User: The target is a lactoylglutathione lyase-related protein from Alphaproteobacteria: MKAPTPINYVELSSSDRAASQRFFEHAFGWQFTDYGPAYCGFDNAGIDGGIAQATDGAVAASALVVLFAEDLDAARRAIEDAGGEITVAPFDFPGGRRFHFREPGGTDLAVWAQPAPG
The starting design is a 66-residue minibinder: SLSPLQQRALEELEEKVEERKDEIDPDAKPMLILLPESRDGKKVTVIYKYKDKNGNPAAIIVTVEQ

Computed backbone of the complex, before any changes:
């Protein structure tokens, strides 16, 4: 039996990253590593993640759940078989491949995997 | 699909990751943050959060503009 495909991290996007950081610190005790004006990361909130400064745009605030799959092709097939739709085709990045999808209820998510073992 | 600016940001990221290869823990999973383009399509940011070989968190931030 395969282990479930876990949530790996959350990408938060904010129109005012510094204000969001202060909010989560004050209200919930999150602890951040500050990587400059564009991004701060957290790892003590129950799951890893960070808050990015949204680029210029009308709709800035978001939360994206990112899953980790052992086998990206199998994850894609399972998503499509369950009624999901691929919204960003698989692309490479350093250390893996990633795609985005929408589940039948309308939520957008991402999933990534490391390269398949040889 | 990725926009052309997003693709260029990922290419620049790959180059910067290679420059820091000796600092990056190859056994730790990195985190990619891929922001949407700015509304005018002129600016994209990608962020790559990784662990260094001492176990400390670090990040590479790439912004491309046209």
């Amino acid at each position: 039996m395969k282990a479930p495909t876990p949530i790996n991290y959350v990408e938060l996007s904010s129109s005012d990253r510094a204000a969001s950081q202060r909010f989560f610190e004050h209200a919930f005790g999150w602890q951040f590593t500050d990587y400059g004006p564009a991004y701060c990361g957290f790892d003590n909130a129950g799951i890893d993640g960070g808050i990015a400064q949204a680029t210029d745009g009308a709709v800035a605030a978001s939360a994206l759940v990112v899953l980790f799959a052992e086998d990206l092709d199998a994850a894609r097939r399972a998503i499509e078989d369950a009624g999901g739709e691929i919204t960003v085709a698989p692309f490479d990045f350093p250390g893996g491949r990633r795609f985005h999808f929408r589940e039948p209820g309308g939520t957008d998510l991402a999933v990534w995997a490391q390269p398949a073992p040889g | 699909s990725l926009s052309p600016l997003q693709q260029r940001a990922l290419e620049e990221l790959e180059e910067k990751v290679e420059e820091r290869k000796d600092e990056i823990d190859p056994d730790a999973k990195p985190m990619l943050i891929l922001l949407p383009e700015s509304r005018d399509g002129k600016k994209v940011t990608v962020i790559y959060k990784y662990k260094d070989k001492n176990g400390n968190p670090a990040a590479i931030i790439v912004t491309v503009e046209q």
Where does it sit?

Advisor: Its first helix and three strands cover the target's strand residues Y9, E11, Y35, Y39, F91 and F93, plus loop residue P94. All structures and outcomes here are model predictions, untested by experiment.

User: What does the binder mutation L13→F do?

Advisor: Predicted affinity decreases. This helix leucine rests on target P94. Phenylalanine also reaches target F93, but binder L2 and K29 lose contacts, suggesting that the ring disturbs the fit elsewhere.

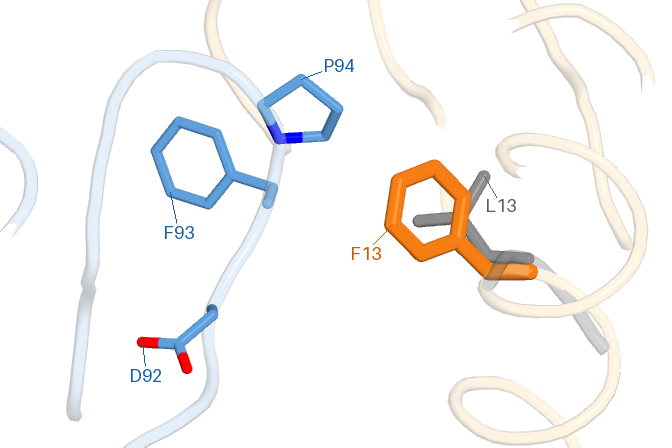
L13→F near target F93 and P94, with the old binder overlaid on the new pose (old side chain gray, new orange, target blue). Throughout, dashed lines are the polar contacts of just the one model drawn; a bond that most other predictions lack is treated as absent in the text.

User: And K49→R, in the second strand?

Advisor: Predicted affinity is higher, making this mutant the current lead. Lysine lies against target Y39 and hydrogen-bonds to the target's G49 backbone. Arginine keeps both, touches target Y35, and adds hydrogen bonds to Y39 and the F42 backbone. Its flat guanidinium group, with several donors, probably suits these rings and backbone oxygens.

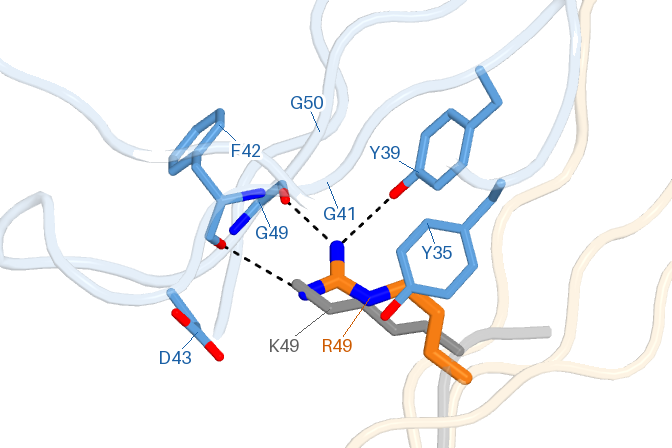
K49→R among target Y35, Y39, F42 and G49.

User: What about R39→H?

Advisor: The mutant is less likely to bind, by the model. Both loop residues touch target D56, so contacts leave this unexplained, though mostly neutral histidine may suit aspartate less well.

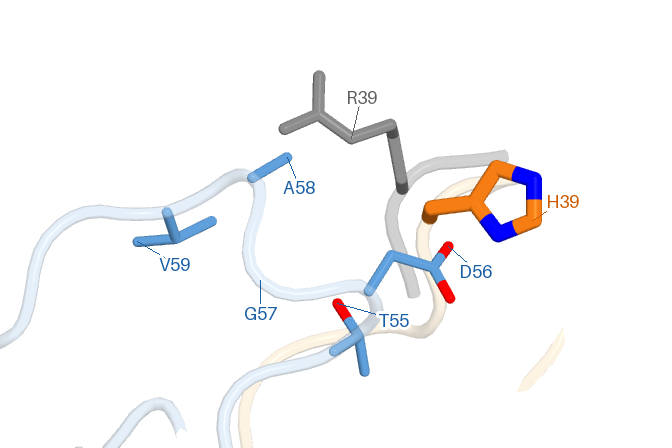
R39→H beside target D56.

User: R49→Q together with I61→G?

Advisor: Predicted affinity is lower. Glutamine still hydrogen-bonds to target Y39, but not to the F42 and G49 backbone. Glycine removes the third strand's isoleucine contact with target Y35. Either loss could matter.

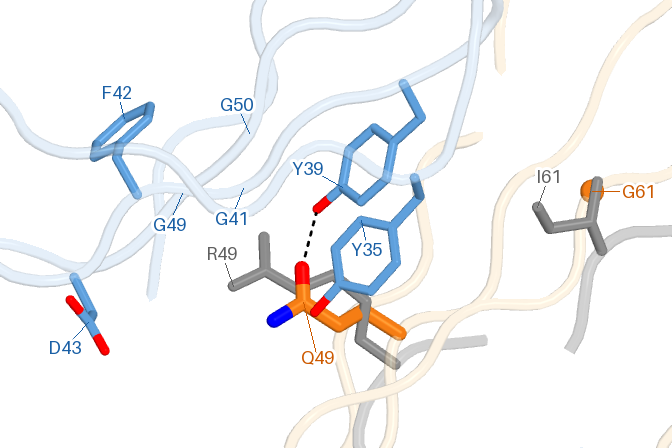
R49→Q and I61→G, with target Y35, Y39, F42 and G49.

User: How does L13→E with A58→V fare?

Advisor: Predicted affinity decreases sharply, and the model cannot place the binder reliably. Glutamate replaces a nonpolar contact on target P94 with a charge, a plausible cause. However, valine also enlarges a strand residue that only grazes target Y35.

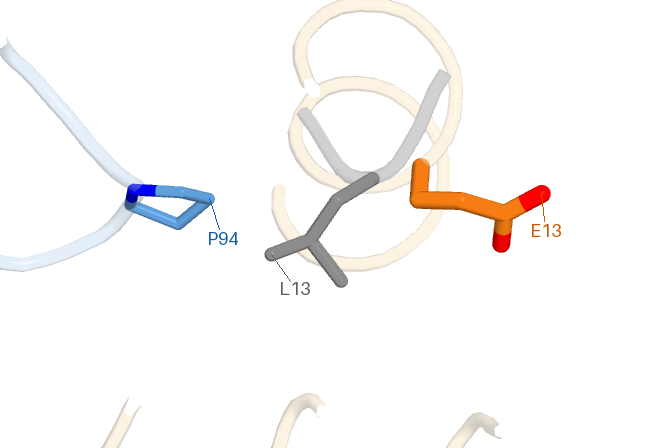
L13→E near target P94, with the mutant laid onto the earlier pose.

User: I33→F, in the first strand?

Advisor: Predicted affinity is about the same, so the current lead stays. The ring keeps isoleucine's contacts with target E11 and Y39 and adds G50. Losses at binder Y48 and R49 may offset that.

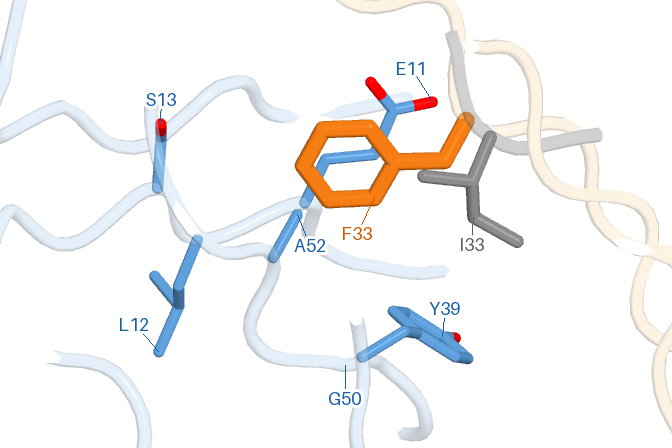
I33→F beside target E11, Y39 and G50.

User: What happens with P30→F and M31→W?

Advisor: This pair lowers predicted affinity. In the loop, phenylalanine adds target F93 and G95 to proline's contact with W112. Tryptophan touches target Y9 and D48, as methionine does. Binder K29 and Y48 lose aromatic partners, so the added bulk may displace useful packing.

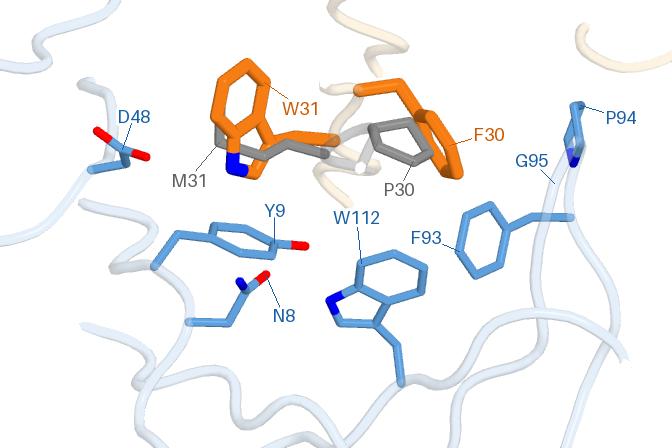
P30→F and M31→W near target Y9, D48, F93 and W112.

User: L10→R plus R39→K?

Advisor: By the model, binding is less likely. Helix residue L10 sits on target F91, which arginine only brushes, while lysine at 39 moves from target D56 to G57. Weaker nonpolar cover of F91 is one possible reason.

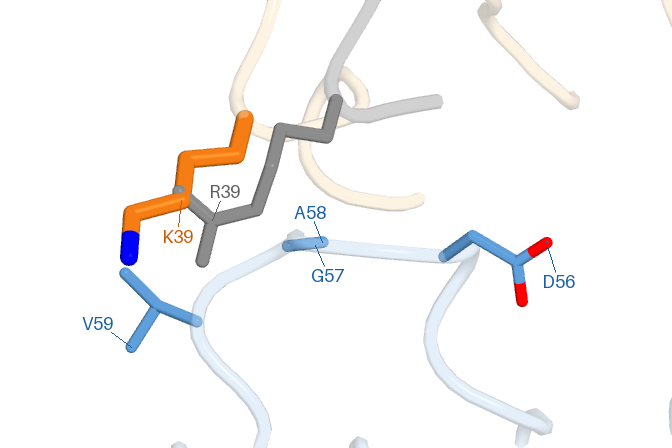
R39→K near target D56 and G57.

User: And L2→F with R49→P?

Advisor: Predicted affinity is much lower. Phenylalanine keeps leucine's contacts with target V88 and F91. Proline loses all of arginine's hydrogen bonds and fits strands poorly, making it the likelier cause. The binder shifts, and its L32 loses a backbone hydrogen bond to target Y9.

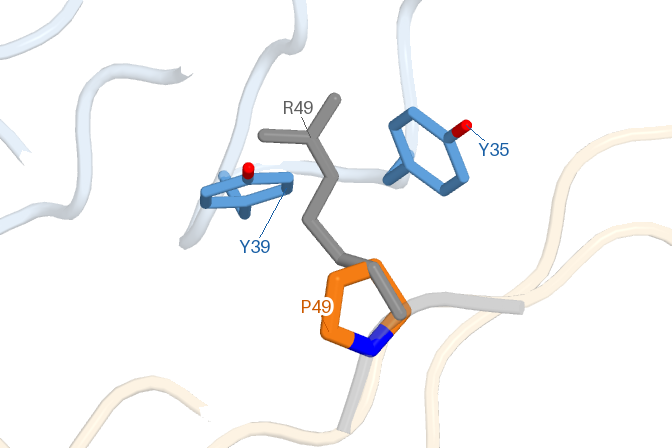
R49→P by target Y35 and Y39, with the old binder overlaid on the new pose.

User: What about L35→P with Y48→W?

Advisor: Predicted affinity increases, and the current lead now carries both alongside R49. Loop proline keeps target A52 but leaves Y39. Strand tryptophan leaves target F93 but, like tyrosine, touches P94 and hydrogen-bonds to its backbone. Nearby, binder L34 gains a backbone hydrogen bond to target E11, and I33 reaches Y9. Proline may steady that stretch, but neither mutation is tried alone.

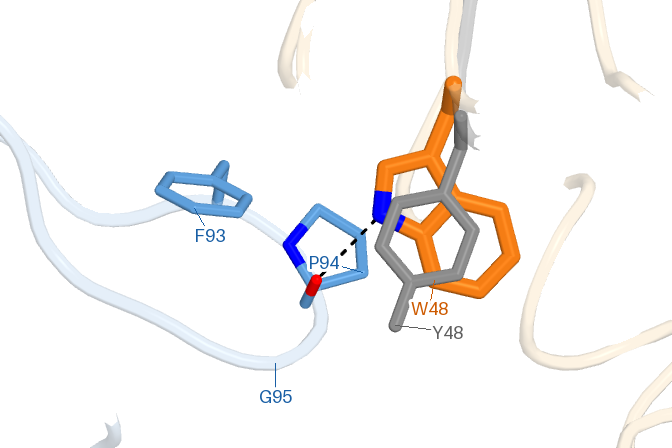
Y48→W beside target F93, P94 and G95.

User: M31→G?

Advisor: Predicted affinity is lower. Methionine lies against target Y9, whereas glycine hardly reaches it, and binder I33 loses Y9 too. Glycine probably both uncovers the ring and loosens the first strand.

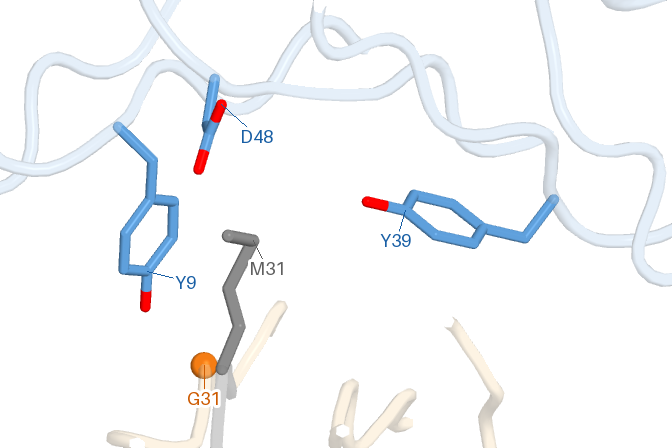
M31→G near target Y9.

User: What does R49→F do?

Advisor: It makes binding far less likely, by the model. Phenylalanine touches target Y35 but loses Y39 and the hydrogen bond to the G49 backbone. This aromatic patch apparently needs hydrogen bonding as well as packing.

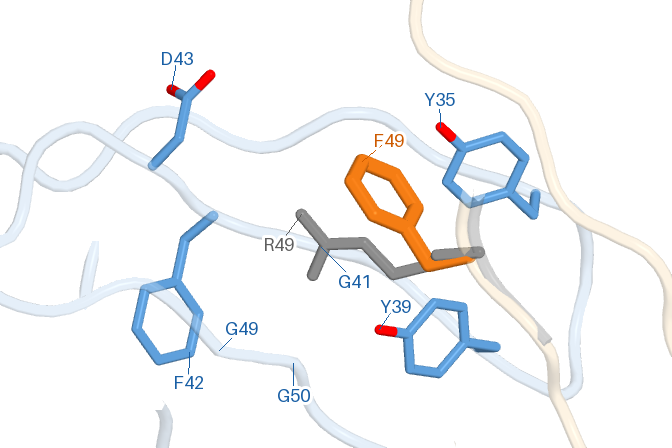
R49→F among target Y35, Y39 and G49.

User: P57→H, in the third strand?

Advisor: Predicted affinity hardly changes, and proline stays. It rests on target T33 and Y35, while histidine only skims those and D43, so this contact seems to contribute little.

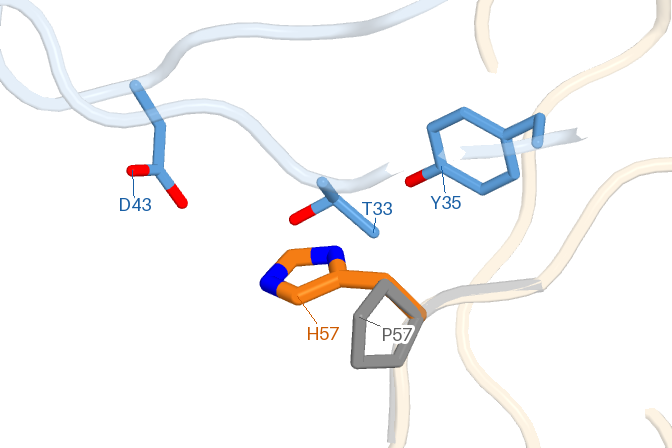
P57→H by target T33, Y35 and D43.

User: L2→K together with T45→I?

Advisor: Predicted affinity decreases. Near the N-terminus, lysine keeps target F91 but loses leucine's contact with V88. Strand isoleucine meets target T55 more fully than threonine does. A charge beside the nonpolar patch may outweigh that gain, though the effects cannot be separated.

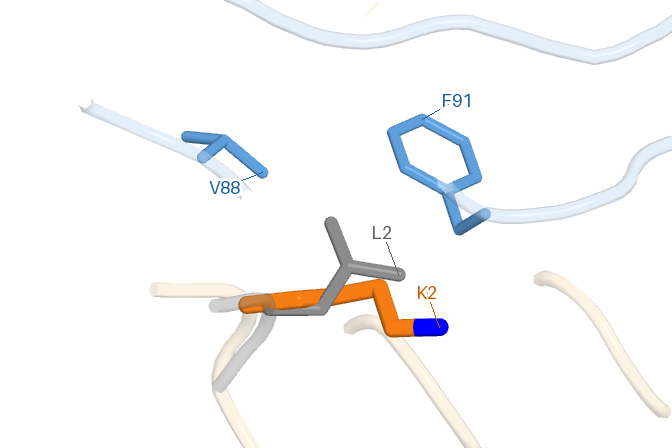
L2→K beside target V88 and F91.

User: How about L32→A and A58→L?

Advisor: Predicted affinity is far lower, with no dependable placement of the binder. L32 lies against target F91 and F93, and its backbone hydrogen-bonds to Y9 and R98. Alanine probably leaves a gap by the rings. Still, both mutants that enlarge binder A58 lose their placement, so crowding there could contribute.

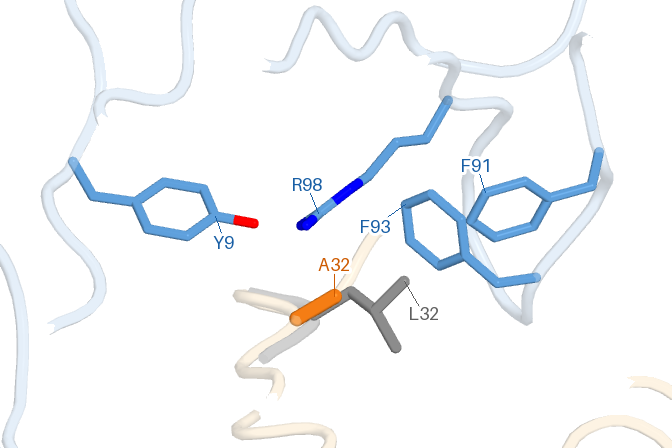
L32→A near target Y9, F91, F93 and R98, with the mutant laid onto the earlier pose.

User: L13→M?

Advisor: Predicted affinity is essentially unchanged, and leucine stays. Methionine covers target P94 too. Given the phenylalanine and glutamate results, a medium-sized nonpolar side chain seems to fit best.

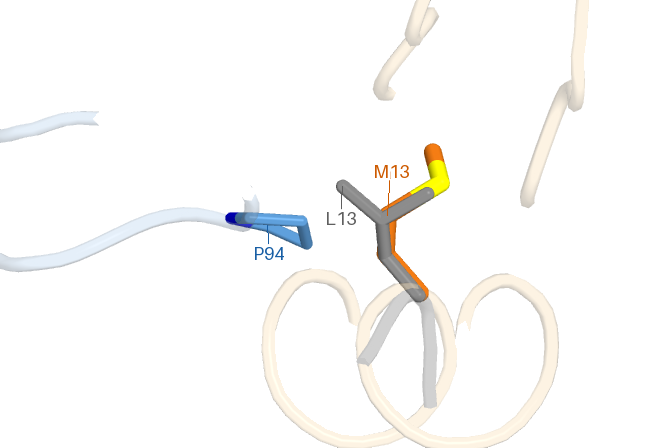
L13→M against target P94.

User: And V17→I with R49→K?

Advisor: Predicted affinity decreases greatly. Helix isoleucine keeps valine's contact with target P94. Lysine still touches target Y35 and Y39, but loses the hydrogen bonds to Y39 and the G49 backbone. This fits the earlier preference for arginine, though isoleucine may share the cost.

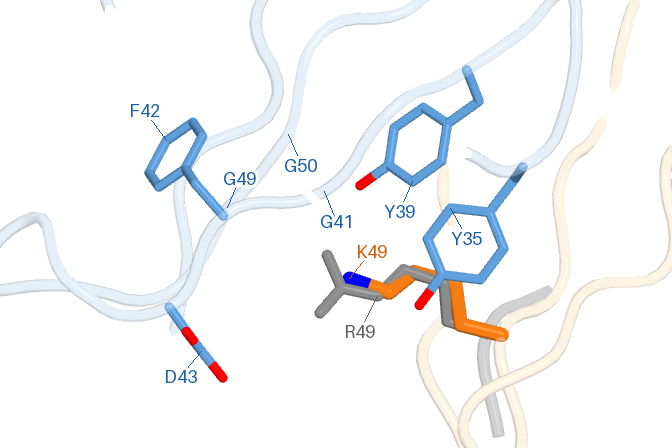
R49→K among target Y35, Y39 and G49.

User: Which design comes out best overall?

Advisor: The current lead, carrying L35→P, Y48→W and K49→R. Its predicted affinity is much higher than the starting design's, and its interface is modelled with confidence.

Its sequence is: SLSPLQQRALEELEEKVEERKDEIDPDAKPMLILPPESRDGKKVTVIWRYKDKNGNPAAIIVTVEQ

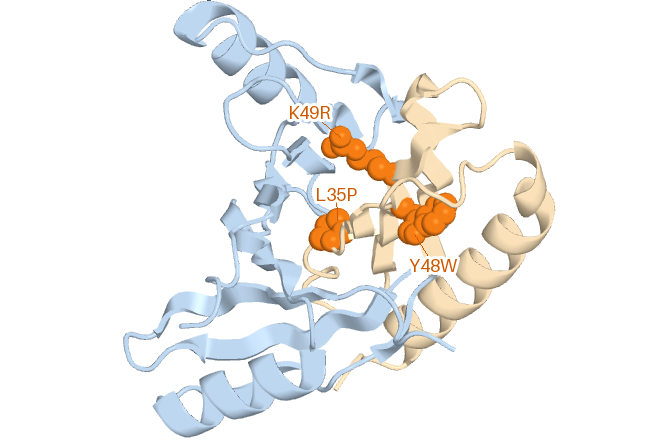
The final complex, with the target pale blue, the binder pale orange and the changed side chains as orange spheres.

User: So what does this target want from a binder?

Advisor: The predictions favor arginine at binder position 49, lying against target Y35 and Y39 and hydrogen-bonding to Y39 and the G49 backbone. They also favor nonpolar cover of target V88, F91, F93 and P94, supplied by binder leucines 2, 10, 13 and 32, with methionine acceptable at 13.

Along the binder's first strand, M31 covers target Y9, position 33 accepts isoleucine or phenylalanine, and the backbone at 32 and 34 hydrogen-bonds to target Y9, R98 and E11. Binder P35 and W48 are favored as a pair, and arginine is preferred at 39, near target D56.

The predictions argue against replacing R49, shrinking M31 to glycine or putting phenylalanine at 13. On weaker evidence from paired mutations, they also disfavor charges at binder positions 2, 10 and 13, bulky rings at 30 and 31, trimming L32 or I61, and enlarging A58.